# Designing an antibody Fv against a TusA-family sulfurtransferase from unclassified Frankia

The target, a sulfurtransferase TusA family protein: MTPSDAGTSAADHSGHDDRAAGHTDHTGHGAAWDGSQLTVDARGHRCPLPVIELARRIREVDVNADLQLWADDPAAAYDIPAWCRMRANTLVATRELASGGTAYLVRRCS

The starting antibody Fv, VH then VL, each numbered sequentially along its chain: VH: QVQLQQPGTELVNPGASLKMSCKTSGYTFTDSYLHWVKQTPGQGLEWIGAIAPHKGKTSYSQKFKGKATLTTDTSSSTAYMQLSSLTSEDSAVYYCARWEFFSFGYWGQGTSVTVSS VL: QIVLTQSPSSLAVSVGEKVTLSCKSSQSLYYEELDQNFLAWYQQKSGRSPKLLLHWASNRESGVPDRFTGSGSGTDFTLTISSVKAEDLAVYYCQQSFNGDHTFGGGTKLEIK

Folding the sequences together gives this model.
């Protein structure tokens, strides 16, 4: 877990119990990080929709805060990092979700 | 230099299967999303499918489900496509290509497949 | 299925002429969230693999001469070659990535007189 996921929180990511919760709210089942300002579940959507949703929702988090995007289309593993580089946002970390798919922690930098 | 190397030609019998390779170099194999494209004179370019090498996750065009099977061998930095139950309609040039910015930035030289009558 | 229709199917021009190649999509390829059209252009010379010229309708790839310009938005796209050279003899294809389907246009064959 990256320490920057909360921005305002000192708490470490709680692994097992949070993973077992089974929800997509900010600390629910499969959440990779419980300190992000926003979690967006884009699983079930095909390329390019996960990147489109990321681009739309990143505007809703504060600069230097994190958005957590969940996606399961194989293309997302390549498209999300490329988009982050183009927009000068930081892909802080990735993590596989116990419930399926991959979580992408993205820091808004401008 | 990014390179995708494919065998040049394959001559095969109807009803057979064919497994063709795409050997990559010049980048970290698991950092790319590899696609396959069919080209025929009458049909032009058709997307077949894609594979994410680190987990073997695949995506297929509906037309090619059941016809094409994509695999990888990470230890040799090689992607494979197997075509089953070949007919004359499978005679084509087959390309592997590397995905970048929602387009195909790097292409192999293609494998020309001829299914004999 | 998104259908891309290219026109003309072929044309022949003299070196130095300006050419305009059309690609029309059966639906919009524009996403406002990125302010981009999900269309690419490729050049394929005889016996060779396709070469990416432009992504996102108008973004020229590294090493592609500036005489190649992409324009258009939504459903109507144009590849312009401002002053054709003999080496531009090729078939030109458009391709969409708007919905993971990755369809191609039928191509335009450019011949040099």
């Amino acid at each position: 877990m990256t320490p920057s996921d909360a921005g305002t929180s000192a708490a470490d990511h709680s692994g097992h119990d949070d993973r077992a919760a089974g929800h997509t709210d900010h600390t629910g089942h499969g959440a990779a990080w419980d300190g992000s300002q926003l979690t967006v579940d884009a699983r079930g959507h095909r390329c390019p929709l996960p990147v489109i949703e990321l681009a739309r929702r990143i505007r809703e988090v504060d600069v230097n805060a994190d958005l957590q995007l969940w996606a399961d289309d194989p293309a997302a593993a390549y498209d999300i990092p490329a988009w982050c580089r183009m927009r000068a946002n930081t892909l802080v970390a990735t993590r596989e979700l116990a419930s399926g798919g991959t979580a992408y922690l993205v820091r808004r930098c401008s | 230099q990014v390179q995708l190397q494919q065998p040049g030609t394959e001559l095969v019998n109807p009803g057979a299967s064919l497994k063709m390779s795409c050997k990559t170099s010049g980048y970290t194999f698991t950092d790319s999303y590899l696609h396959w494209v069919k080209q025929t004179p009458g049909q032009g370019l058709e997307w077949i499918g894609a594979i994410a090498p680190h987990k073997g996750k695949t995506s297929y065009s509906q037309k090619f489900k059941g016809k094409a099977t994509l695999t990888t061998d990470t230890s040799s930095s090689t992607a494979y496509m197997q075509l089953s139950s070949l007919t004359s309609e499978d005679s084509a040039v087959y390309y592997c290509a590397r995905w970048e910015f929602f387009s195909f930035g790097y292409w192999g030289q293609g494998t020309s497949v001829t299914v004999s009558s | 299925q998104i259908v891309l229709t290219q026109s003309p199917s072929s044309l022949a021009v003299s070196v130095g002429e300006k050419v305009t190649l059309s690609c029309k999509s059966s639906q919009s390829l524009y996403y406002e969230e990125l302010d981009q059209n999900f269309l690419a252009w490729y050049q394929q010379k005889s016996g060779r693999s396709p070469k990416l010229l432009l992504h996102w309708a108008s973004n020229r790839e590294s090493g592609v001469p500036d005489r190649f310009t992409g324009s258009g938005s939504g459903t109507d796209f144009t590849l312009t070659i401002s002053s054709v050279k003999a080496e531009d003899l090729a078939v030109y294809y458009c391709q969409q990535s708007f919905n993971g389907d990755h369809t191609f246009g039928g191509g335009t064959k450019l011949e040099i007189k």

Every structure and every binding outcome described here is computed by a model; none is measured.

## 1. VH Tyr33Ile/His54Met/Lys55Leu

In the starting design, the first reference, VH Tyr33 in CDR-H1 packs against Pro74, Ala75 and Tyr78 of the target. In CDR-H2, VH His54 only grazes target Tyr78, while VH Lys55 forms a salt bridge with target Glu96. Once all three substitutions are made, the binder is predicted to grip the target about as tightly as the reference does, so the reference stays. Ile33 covers the same three residues, Met54 reaches target Thr2, and Leu55 gives up the salt bridge. The pose also shifts, and VL Gly100 gains a backbone hydrogen bond to target Arg46. Gains and losses may simply offset each other.

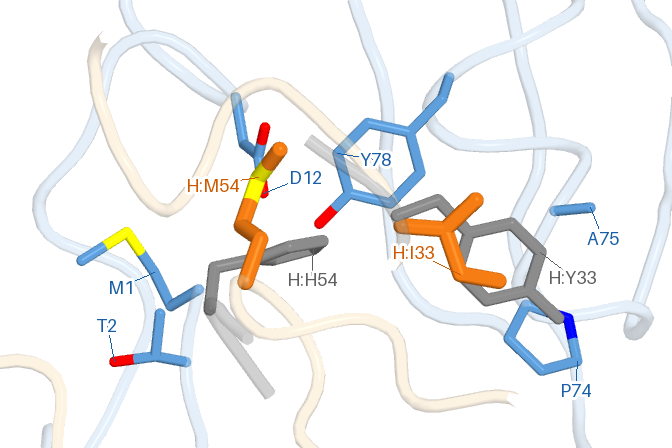
Close-up of VH Tyr33Ile and His54Met, with the old side chains in gray, the new ones in orange and target residues including Thr2, Pro74, Ala75 and Tyr78 in blue. These views use one predicted model apiece and draw its polar contacts as dashes; the text follows the consensus of the predictions, so the two can differ.

## 2. VH Tyr33Ala with VL Phe38Tyr/Ser97Arg

VH Tyr33 again starts from its packing on target Pro74, Ala75 and Tyr78. VL Phe38, in CDR-L1, rests on target Pro48, and VL Ser97, in CDR-L3, lies close to the same proline without much contact. Modelled in complex with the target, this variant is seemingly no different as a binder, and the reference is unchanged. Ala33 keeps only Tyr78, Tyr38 still covers Pro48, and Arg97 forms a salt bridge with target Asp79. The new charge pair may compensate for the smaller side chain at VH 33, though the whole pose differs.

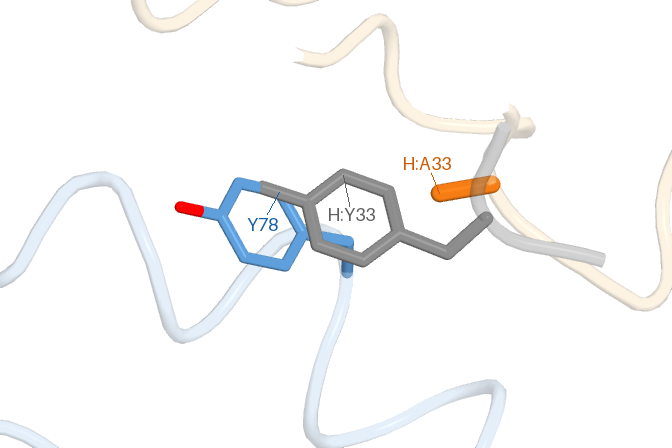
Close-up of VH Tyr33Ala beside target Tyr78, with the old binder laid onto the new pose.

## 3. VH Pro53Ala with VL Phe98Tyr/His102Phe

VH Pro53, in CDR-H2, sits near target Tyr78 but makes little of it. In CDR-L3, VL Phe98 lightly touches target Cys47 and Pro48, and VL His102 has no lasting contact. For binding to the target, the three substitutions together are predicted to be beneficial, and the variant becomes the new reference. Ala53 now makes a backbone hydrogen bond to Tyr78, Phe102 packs on Cys47, and Tyr98 stays much as Phe98 was. VL Gly100 also gains a backbone hydrogen bond to target Arg46. The added hydrophobic contact at VL 102 plausibly contributes, but no variant separates the three changes.

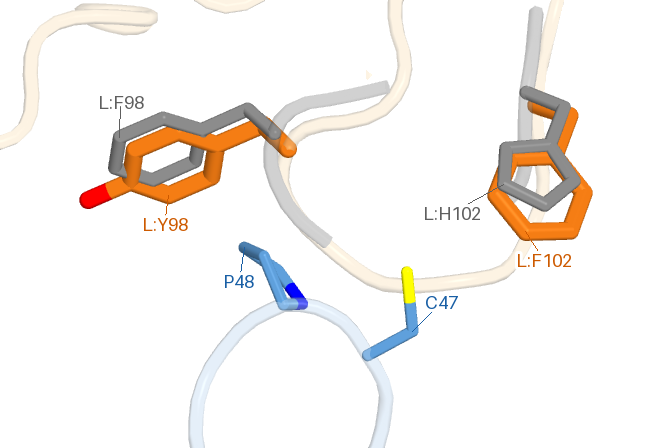
Close-up of VL Phe98Tyr and His102Phe, with target Cys47 and Pro48.

## 4. VH His54Ala with VL Asn99Asp

VH His54 still does no more than brush target Tyr78. VL Asn99, near the tip of CDR-L3, has only slight contact with target Arg46, Cys47 and Pro48. The effect of this pair on the target is a probable improvement, by the model's estimate, and both substitutions are carried into the new reference. Little changes at the interface: Ala54 remains at the edge of Tyr78, and Asp99 stays near Cys47 and Pro48. The contacts do not explain the gain, nor show which substitution matters.

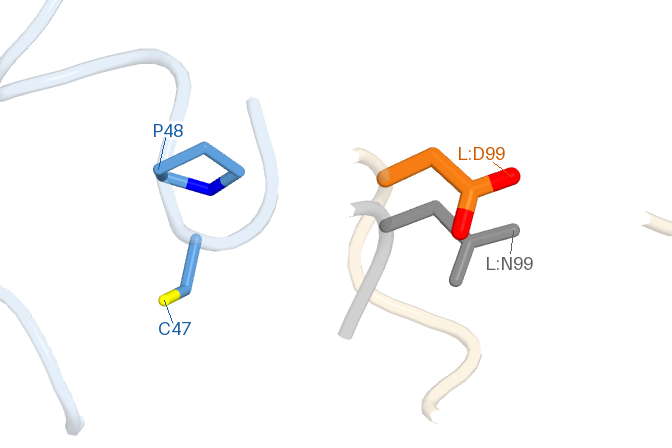
Close-up of VL Asn99Asp, with target Cys47 and Pro48.

## 5. VL Leu34Arg/Ser97Ala/Asp99Ser

VL Leu34, in CDR-L1, packs against target Val51, Ile52 and Trp83 and makes a backbone hydrogen bond to target Arg87. VL Ser97 and Asp99 are peripheral, the first near Pro48, the second near Cys47 and Pro48. For this variant, the model expects binding to fall steeply, and the reference holds. It no longer places the binder with confidence, so there are no new contacts to interpret. The likeliest problem is Arg34, which brings a positive charge into a hydrophobic site with target Arg87 close by.

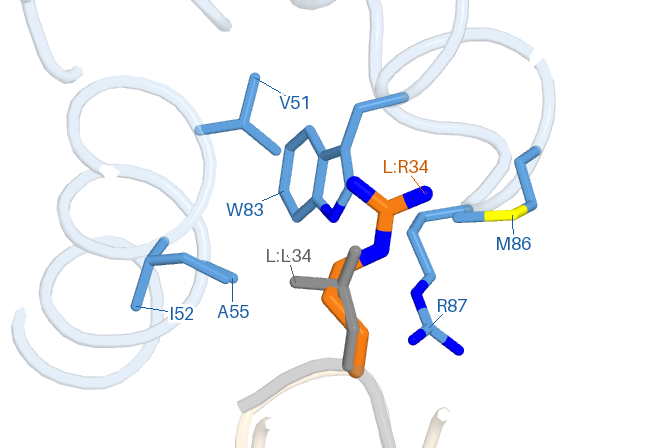
Close-up of VL Leu34Arg laid onto the earlier design's pose, with target residues including Val51, Ile52, Trp83 and Arg87.

## 6. VH Ala52Leu with VL Tyr31Glu

VH Ala52, in CDR-H2, packs its small side chain on target Tyr78. Across the interface, VL Tyr31 in CDR-L1 covers target Pro48, Leu49 and Ile52. The paired change seems to hurt badly in the prediction, and the reference is kept. The modelled complex becomes too uncertain to read contacts from. Glu31 would set a negative charge against a nonpolar patch, which may account for part of the loss; Leu52, bulkier than alanine, cannot be cleared either.

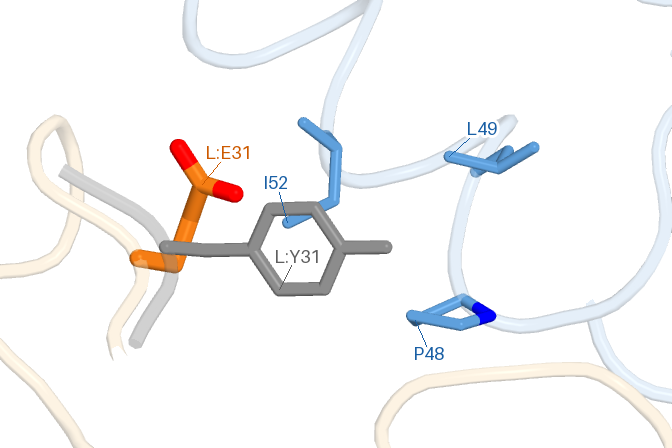
Close-up of VL Tyr31Glu laid onto the earlier design's pose, with target Pro48, Leu49 and Ile52.

## 7. VH Phe102Tyr with VL Glu33Ala/Leu34Ile

VH Phe102, in CDR-H3, packs on target Cys47, Pro48, Val51 and Asp79. VL Glu33 lies against target Ile52 and Arg56, and VL Leu34 fills its site by Val51, Ile52 and Trp83. Once these three are replaced, the binder is predicted to grip the target far more loosely than the reference does, and the reference stands. No reliable pose emerges. Ala33 removes a negative charge next to Arg56, a plausible cost, but all three positions are in contact and the blame cannot be divided.

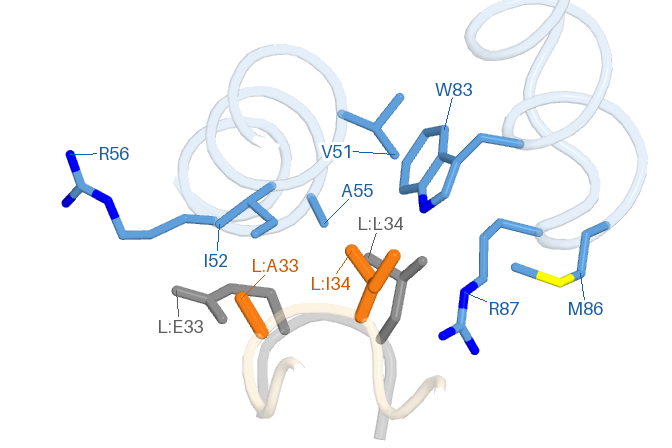
Close-up of VL Leu34Ile and Glu33Ala, with target residues including Ile52, Arg56, Trp83 and Arg87.

## 8. VH Asp31Asn/Ala53Val with VL Ser97Gly

VH Asp31, in CDR-H1, sits at the margin of target Tyr78, and VH Ala53 makes its backbone hydrogen bond to that same tyrosine. VL Ser97 still has only a faint contact with target Pro48. Modelled in complex with the target, this variant is seemingly a much weaker binder, so it is set aside. The model loses confidence in where the Fv sits. Val53 is bulkier than alanine and might disturb the approach to Tyr78, but the evidence does not single it out.

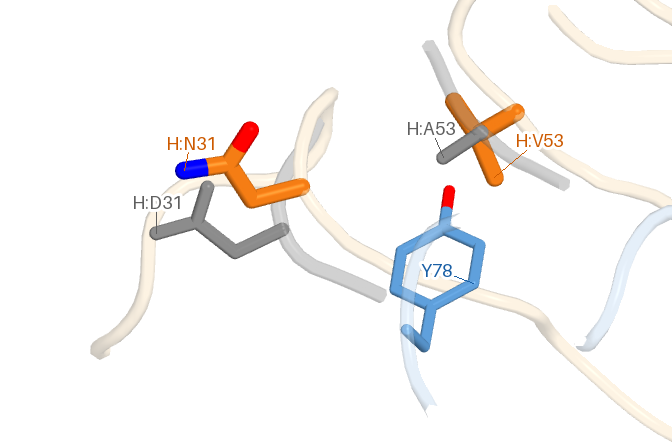
Close-up of VH Asp31Asn and Ala53Val laid onto the earlier design's pose, with target Tyr78.

## 9. VH Ala52Ser with VL Ser97Thr/Gly100Asn

VH Ala52 packs on target Tyr78, VL Ser97 is marginal near Pro48, and VL Gly100 in CDR-L3 pairs backbone to backbone with target Cys47. For binding to the target, this combination is predicted to be severely harmful, and the reference does not move. The computed pose cannot be trusted, so the fate of the Cys47 hydrogen bond is unknown. Asn100 adds a side chain where glycine has none, which may crowd this close backbone contact.

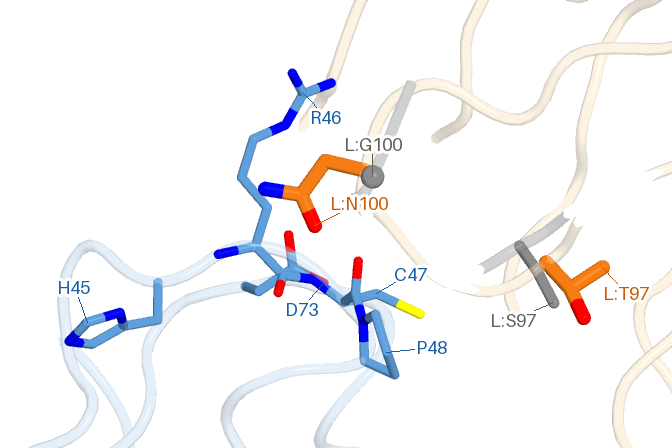
Close-up of VL Gly100Asn and Ser97Thr laid onto the earlier design's pose, with target residues including Arg46, Cys47 and Pro48.

## 10. VH Asp31Ile/Lys57Arg with VL Tyr31Phe

VH Asp31 is at the fringe of target Tyr78, VH Lys57 in CDR-H2 packs along target Pro74, and VL Tyr31 covers Pro48, Leu49 and Ile52. The effect on the target is a probable and large impairment in the model, and the reference remains. The binder has no dependable placement. Two of the changes are conservative: Arg57 keeps the positive charge and Phe31 keeps the aromatic ring. The earlier contacts therefore do not explain so large a drop.

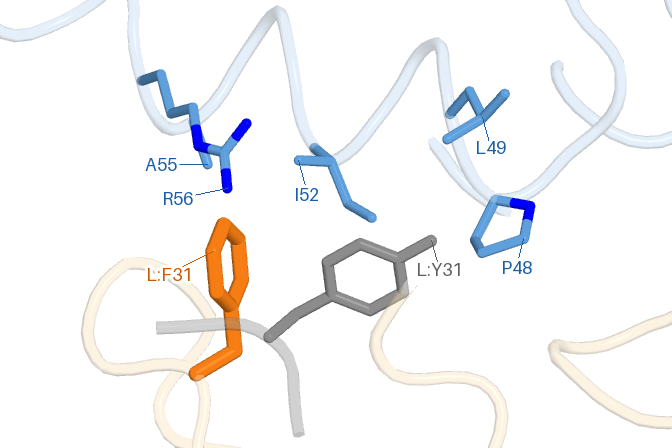
Close-up of VL Tyr31Phe, with target residues including Pro48, Leu49 and Ile52.

## 11. VH Ser32Asn/Phe102Arg

VH Ser32, in CDR-H1, makes a backbone hydrogen bond to target Tyr78. VH Phe102 packs on target Cys47, Pro48, Val51 and Asp79. For this pair, the model expects binding to fall a long way, and the reference is retained. It offers no convincing pose. Arg102 could in principle attract Asp79, but it replaces an aromatic ring in mostly nonpolar surroundings, and that is probably the greater effect. Asn32 may also play a part.

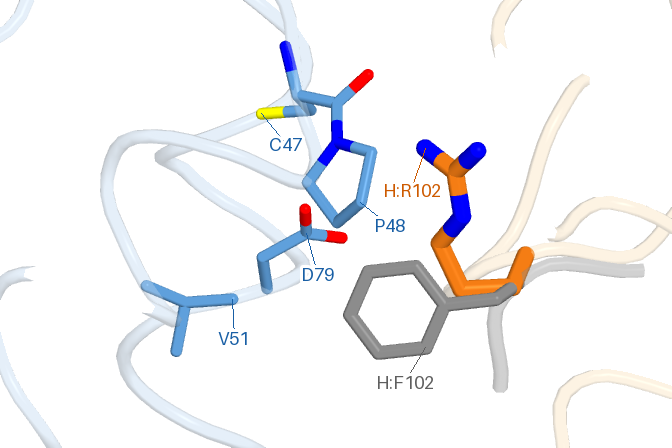
Close-up of VH Phe102Arg, with target Cys47, Pro48, Val51 and Asp79.

## 12. VH Tyr33Leu/Thr58Leu

VH Tyr33 packs on target Pro74, Ala75 and Tyr78, and VH Thr58, further along CDR-H2, skims Pro74. The double change seems to do nothing to predicted binding, and the reference is not replaced. Leu33 covers the same three target residues, and Leu58 is as marginal as threonine was. VH Ser59 gains a hydrogen bond to target Arg46, and VH Tyr60 a backbone hydrogen bond to it, without a visible benefit. Leucine is probably hydrophobic enough to stand in for tyrosine here.

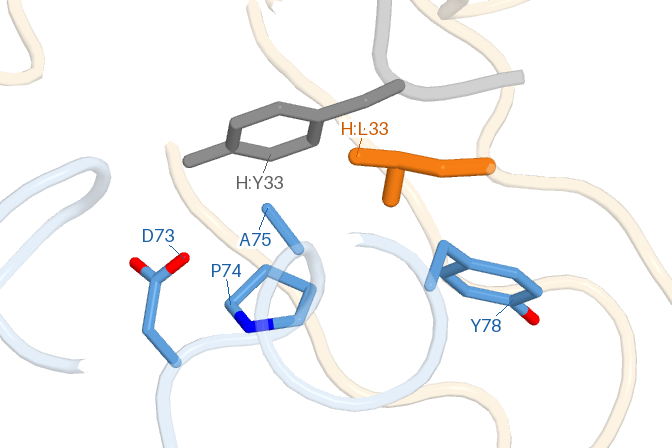
Close-up of VH Tyr33Leu, with target residues including Pro74, Ala75 and Tyr78.

## 13. VH Ala53Pro with VL Tyr31Arg/Leu34Ile

VH Ala53 holds target Tyr78 through its backbone, and proline is the residue the starting design had there. VL Tyr31 covers Pro48, Leu49 and Ile52, beside VL Leu34 on Val51, Ile52 and Trp83. Once this variant is made, the binder is predicted to grip the target far more loosely than the reference does, so nothing is carried forward. The model cannot settle the complex. Arg31 puts a charge on a nonpolar patch, a likely contributor among three suspects.

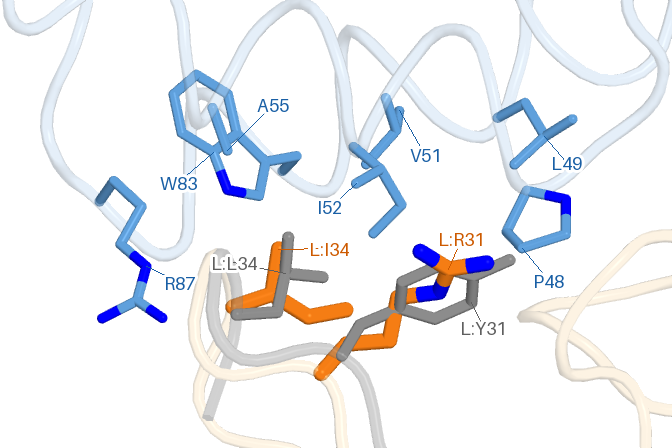
Close-up of VL Leu34Ile and Tyr31Arg, with target residues including Pro48, Leu49, Ile52 and Trp83.

## 14. VH Ala52Tyr with VL Leu34Tyr

VH Ala52 packs on target Tyr78, and VL Leu34 occupies its site by Val51, Ile52 and Trp83, with its backbone bonded to Arg87. Modelled in complex with the target, the double variant is seemingly a far weaker binder, and the reference survives. The predicted arrangement is too vague to interpret. Both substitutions put a large aromatic ring where a smaller side chain fits, so crowding is the natural suspicion, at one site or both.

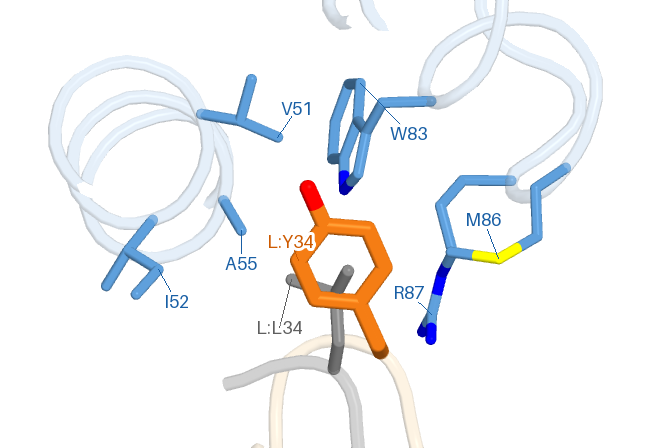
Close-up of VL Leu34Tyr, with target residues including Val51, Ile52, Trp83 and Arg87.

## 15. VH Ala52Val with VL Leu34Tyr/Ser97Leu

The same two contact positions change again, VH Ala52 on target Tyr78 and VL Leu34 on Val51, Ile52 and Trp83, along with the marginal VL Ser97 near Pro48. For binding to the target, the trio is predicted to be strongly harmful, and the reference persists. Again the pose is unreliable. All three new side chains are larger than the old ones, so excess bulk is a reasonable guess, though its location stays open.

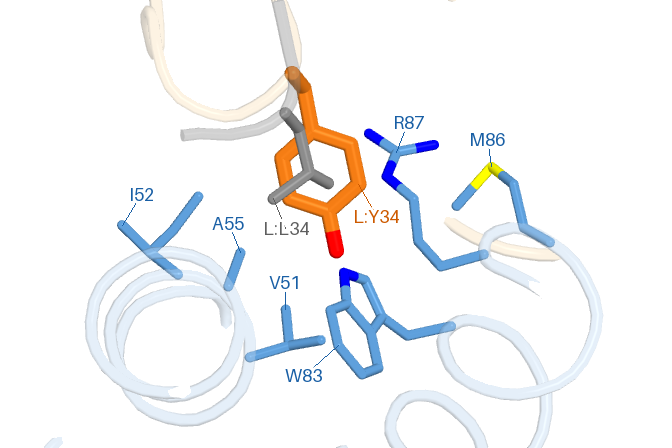
Close-up of VL Leu34Tyr, with target residues including Val51, Ile52, Trp83 and Met86.

## 16. VH Asp31Asn/Ala52Gly/Thr58Arg

VH Asp31 grazes target Tyr78, VH Ala52 packs on it, and VH Thr58 skims Pro74. The effect on the target is a probable impairment, and a large one by the model's reckoning; the reference stays. Asn31 remains near Tyr78, but Gly52 now lies by target Thr8 and Arg58 finds no stable partner. VH Ala53 loses its backbone hydrogen bond to Tyr78, and VH Phe102 its packing on Cys47. Glycine has no side chain to cover Tyr78, which may contribute.

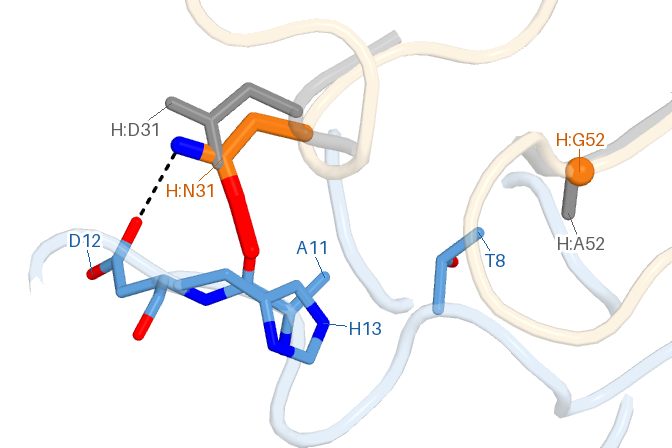
Close-up of VH Ala52Gly and Asp31Asn, the old binder laid onto the new pose, with target Thr8, Ala11, Asp12 and His13.

## 17. VH Phe101Asp with VL Leu34Met/Asn59Thr

VH Phe101, in CDR-H3, has no steady contact in the reference. VL Leu34 packs on target Val51, Ile52 and Trp83, and VL Asn59 in CDR-L2 touches nothing. For this trio, the model expects binding to rise, and it becomes the reference. Asp101 forms a salt bridge with target Arg85. Met34 packs on Ile52, Trp83 and Met86 and keeps the backbone hydrogen bond to Arg87, while Thr59 stays clear of the target. VH Phe102 moves off Cys47 onto Ala82 and Trp83, and the VH Ala53 hydrogen bond to Tyr78 disappears. The new charge pair is a plausible source of the gain, but it is not isolated.

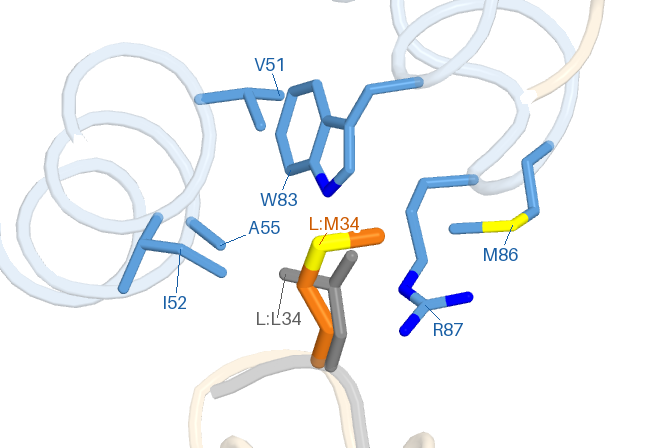
Close-up of VL Leu34Met, with target residues including Ile52, Trp83, Met86 and Arg87.

## The final design

This last variant is the best overall, and its predicted binding is far better than the starting design's. It carries VH Pro53Ala, His54Ala and Phe101Asp, and VL Leu34Met, Asn59Thr, Phe98Tyr, Asn99Asp and His102Phe.

The final Fv, VH then VL: VH: QVQLQQPGTELVNPGASLKMSCKTSGYTFTDSYLHWVKQTPGQGLEWIGAIAAAKGKTSYSQKFKGKATLTTDTSSSTAYMQLSSLTSEDSAVYYCARWEDFSFGYWGQGTSVTVSS VL: QIVLTQSPSSLAVSVGEKVTLSCKSSQSLYYEEMDQNFLAWYQQKSGRSPKLLLHWASTRESGVPDRFTGSGSGTDFTLTISSVKAEDLAVYYCQQSYDGDFTFGGGTKLEIK

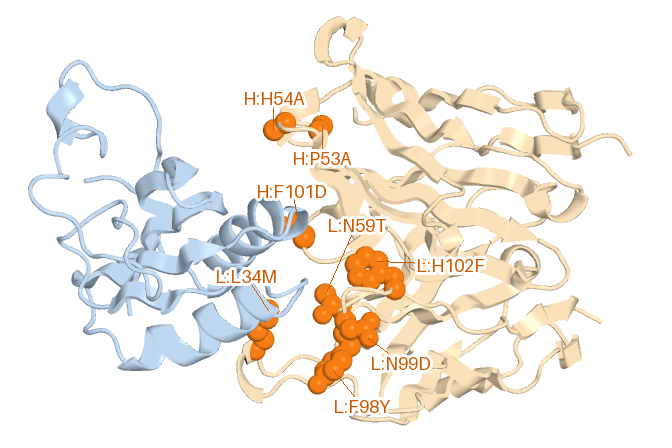
The whole final complex, with the target in pale blue, the binder in pale orange and the side chains that differ from the start as orange spheres.

## What this target wants from a binder

The predictions favor a hydrophobic core ringed by charge pairs. At its center, VL 34 suits a flexible, unbranched nonpolar side chain: methionine appears in the best design, while arginine, isoleucine and tyrosine appear only in variants that fall sharply. VH 102 favors phenylalanine, and VL 31 favors tyrosine; every replacement tried at either belongs to a failing combination. VH 52 favors alanine against target Tyr78, since larger, polar and absent side chains all coincide with large losses.

Around that core, the target's arginines appear to reward acidic side chains, as with VH Asp101 on Arg85 and VL Asp101 on Arg46. VH Lys55 pairs with Glu96, though losing that pair in a mixed variant costs nothing overall. VL Gly100 is best left as glycine, and phenylalanine at VL 102 adds cover over Cys47. VH 33 is forgiving: tyrosine, isoleucine, leucine and alanine all appear in variants that hold level.

The predictions advise against charge on the patch formed by Pro48, Leu49 and Ile52, and against added bulk at VH 52. Most of these lessons come from substitutions made together, so they are leads to test one at a time.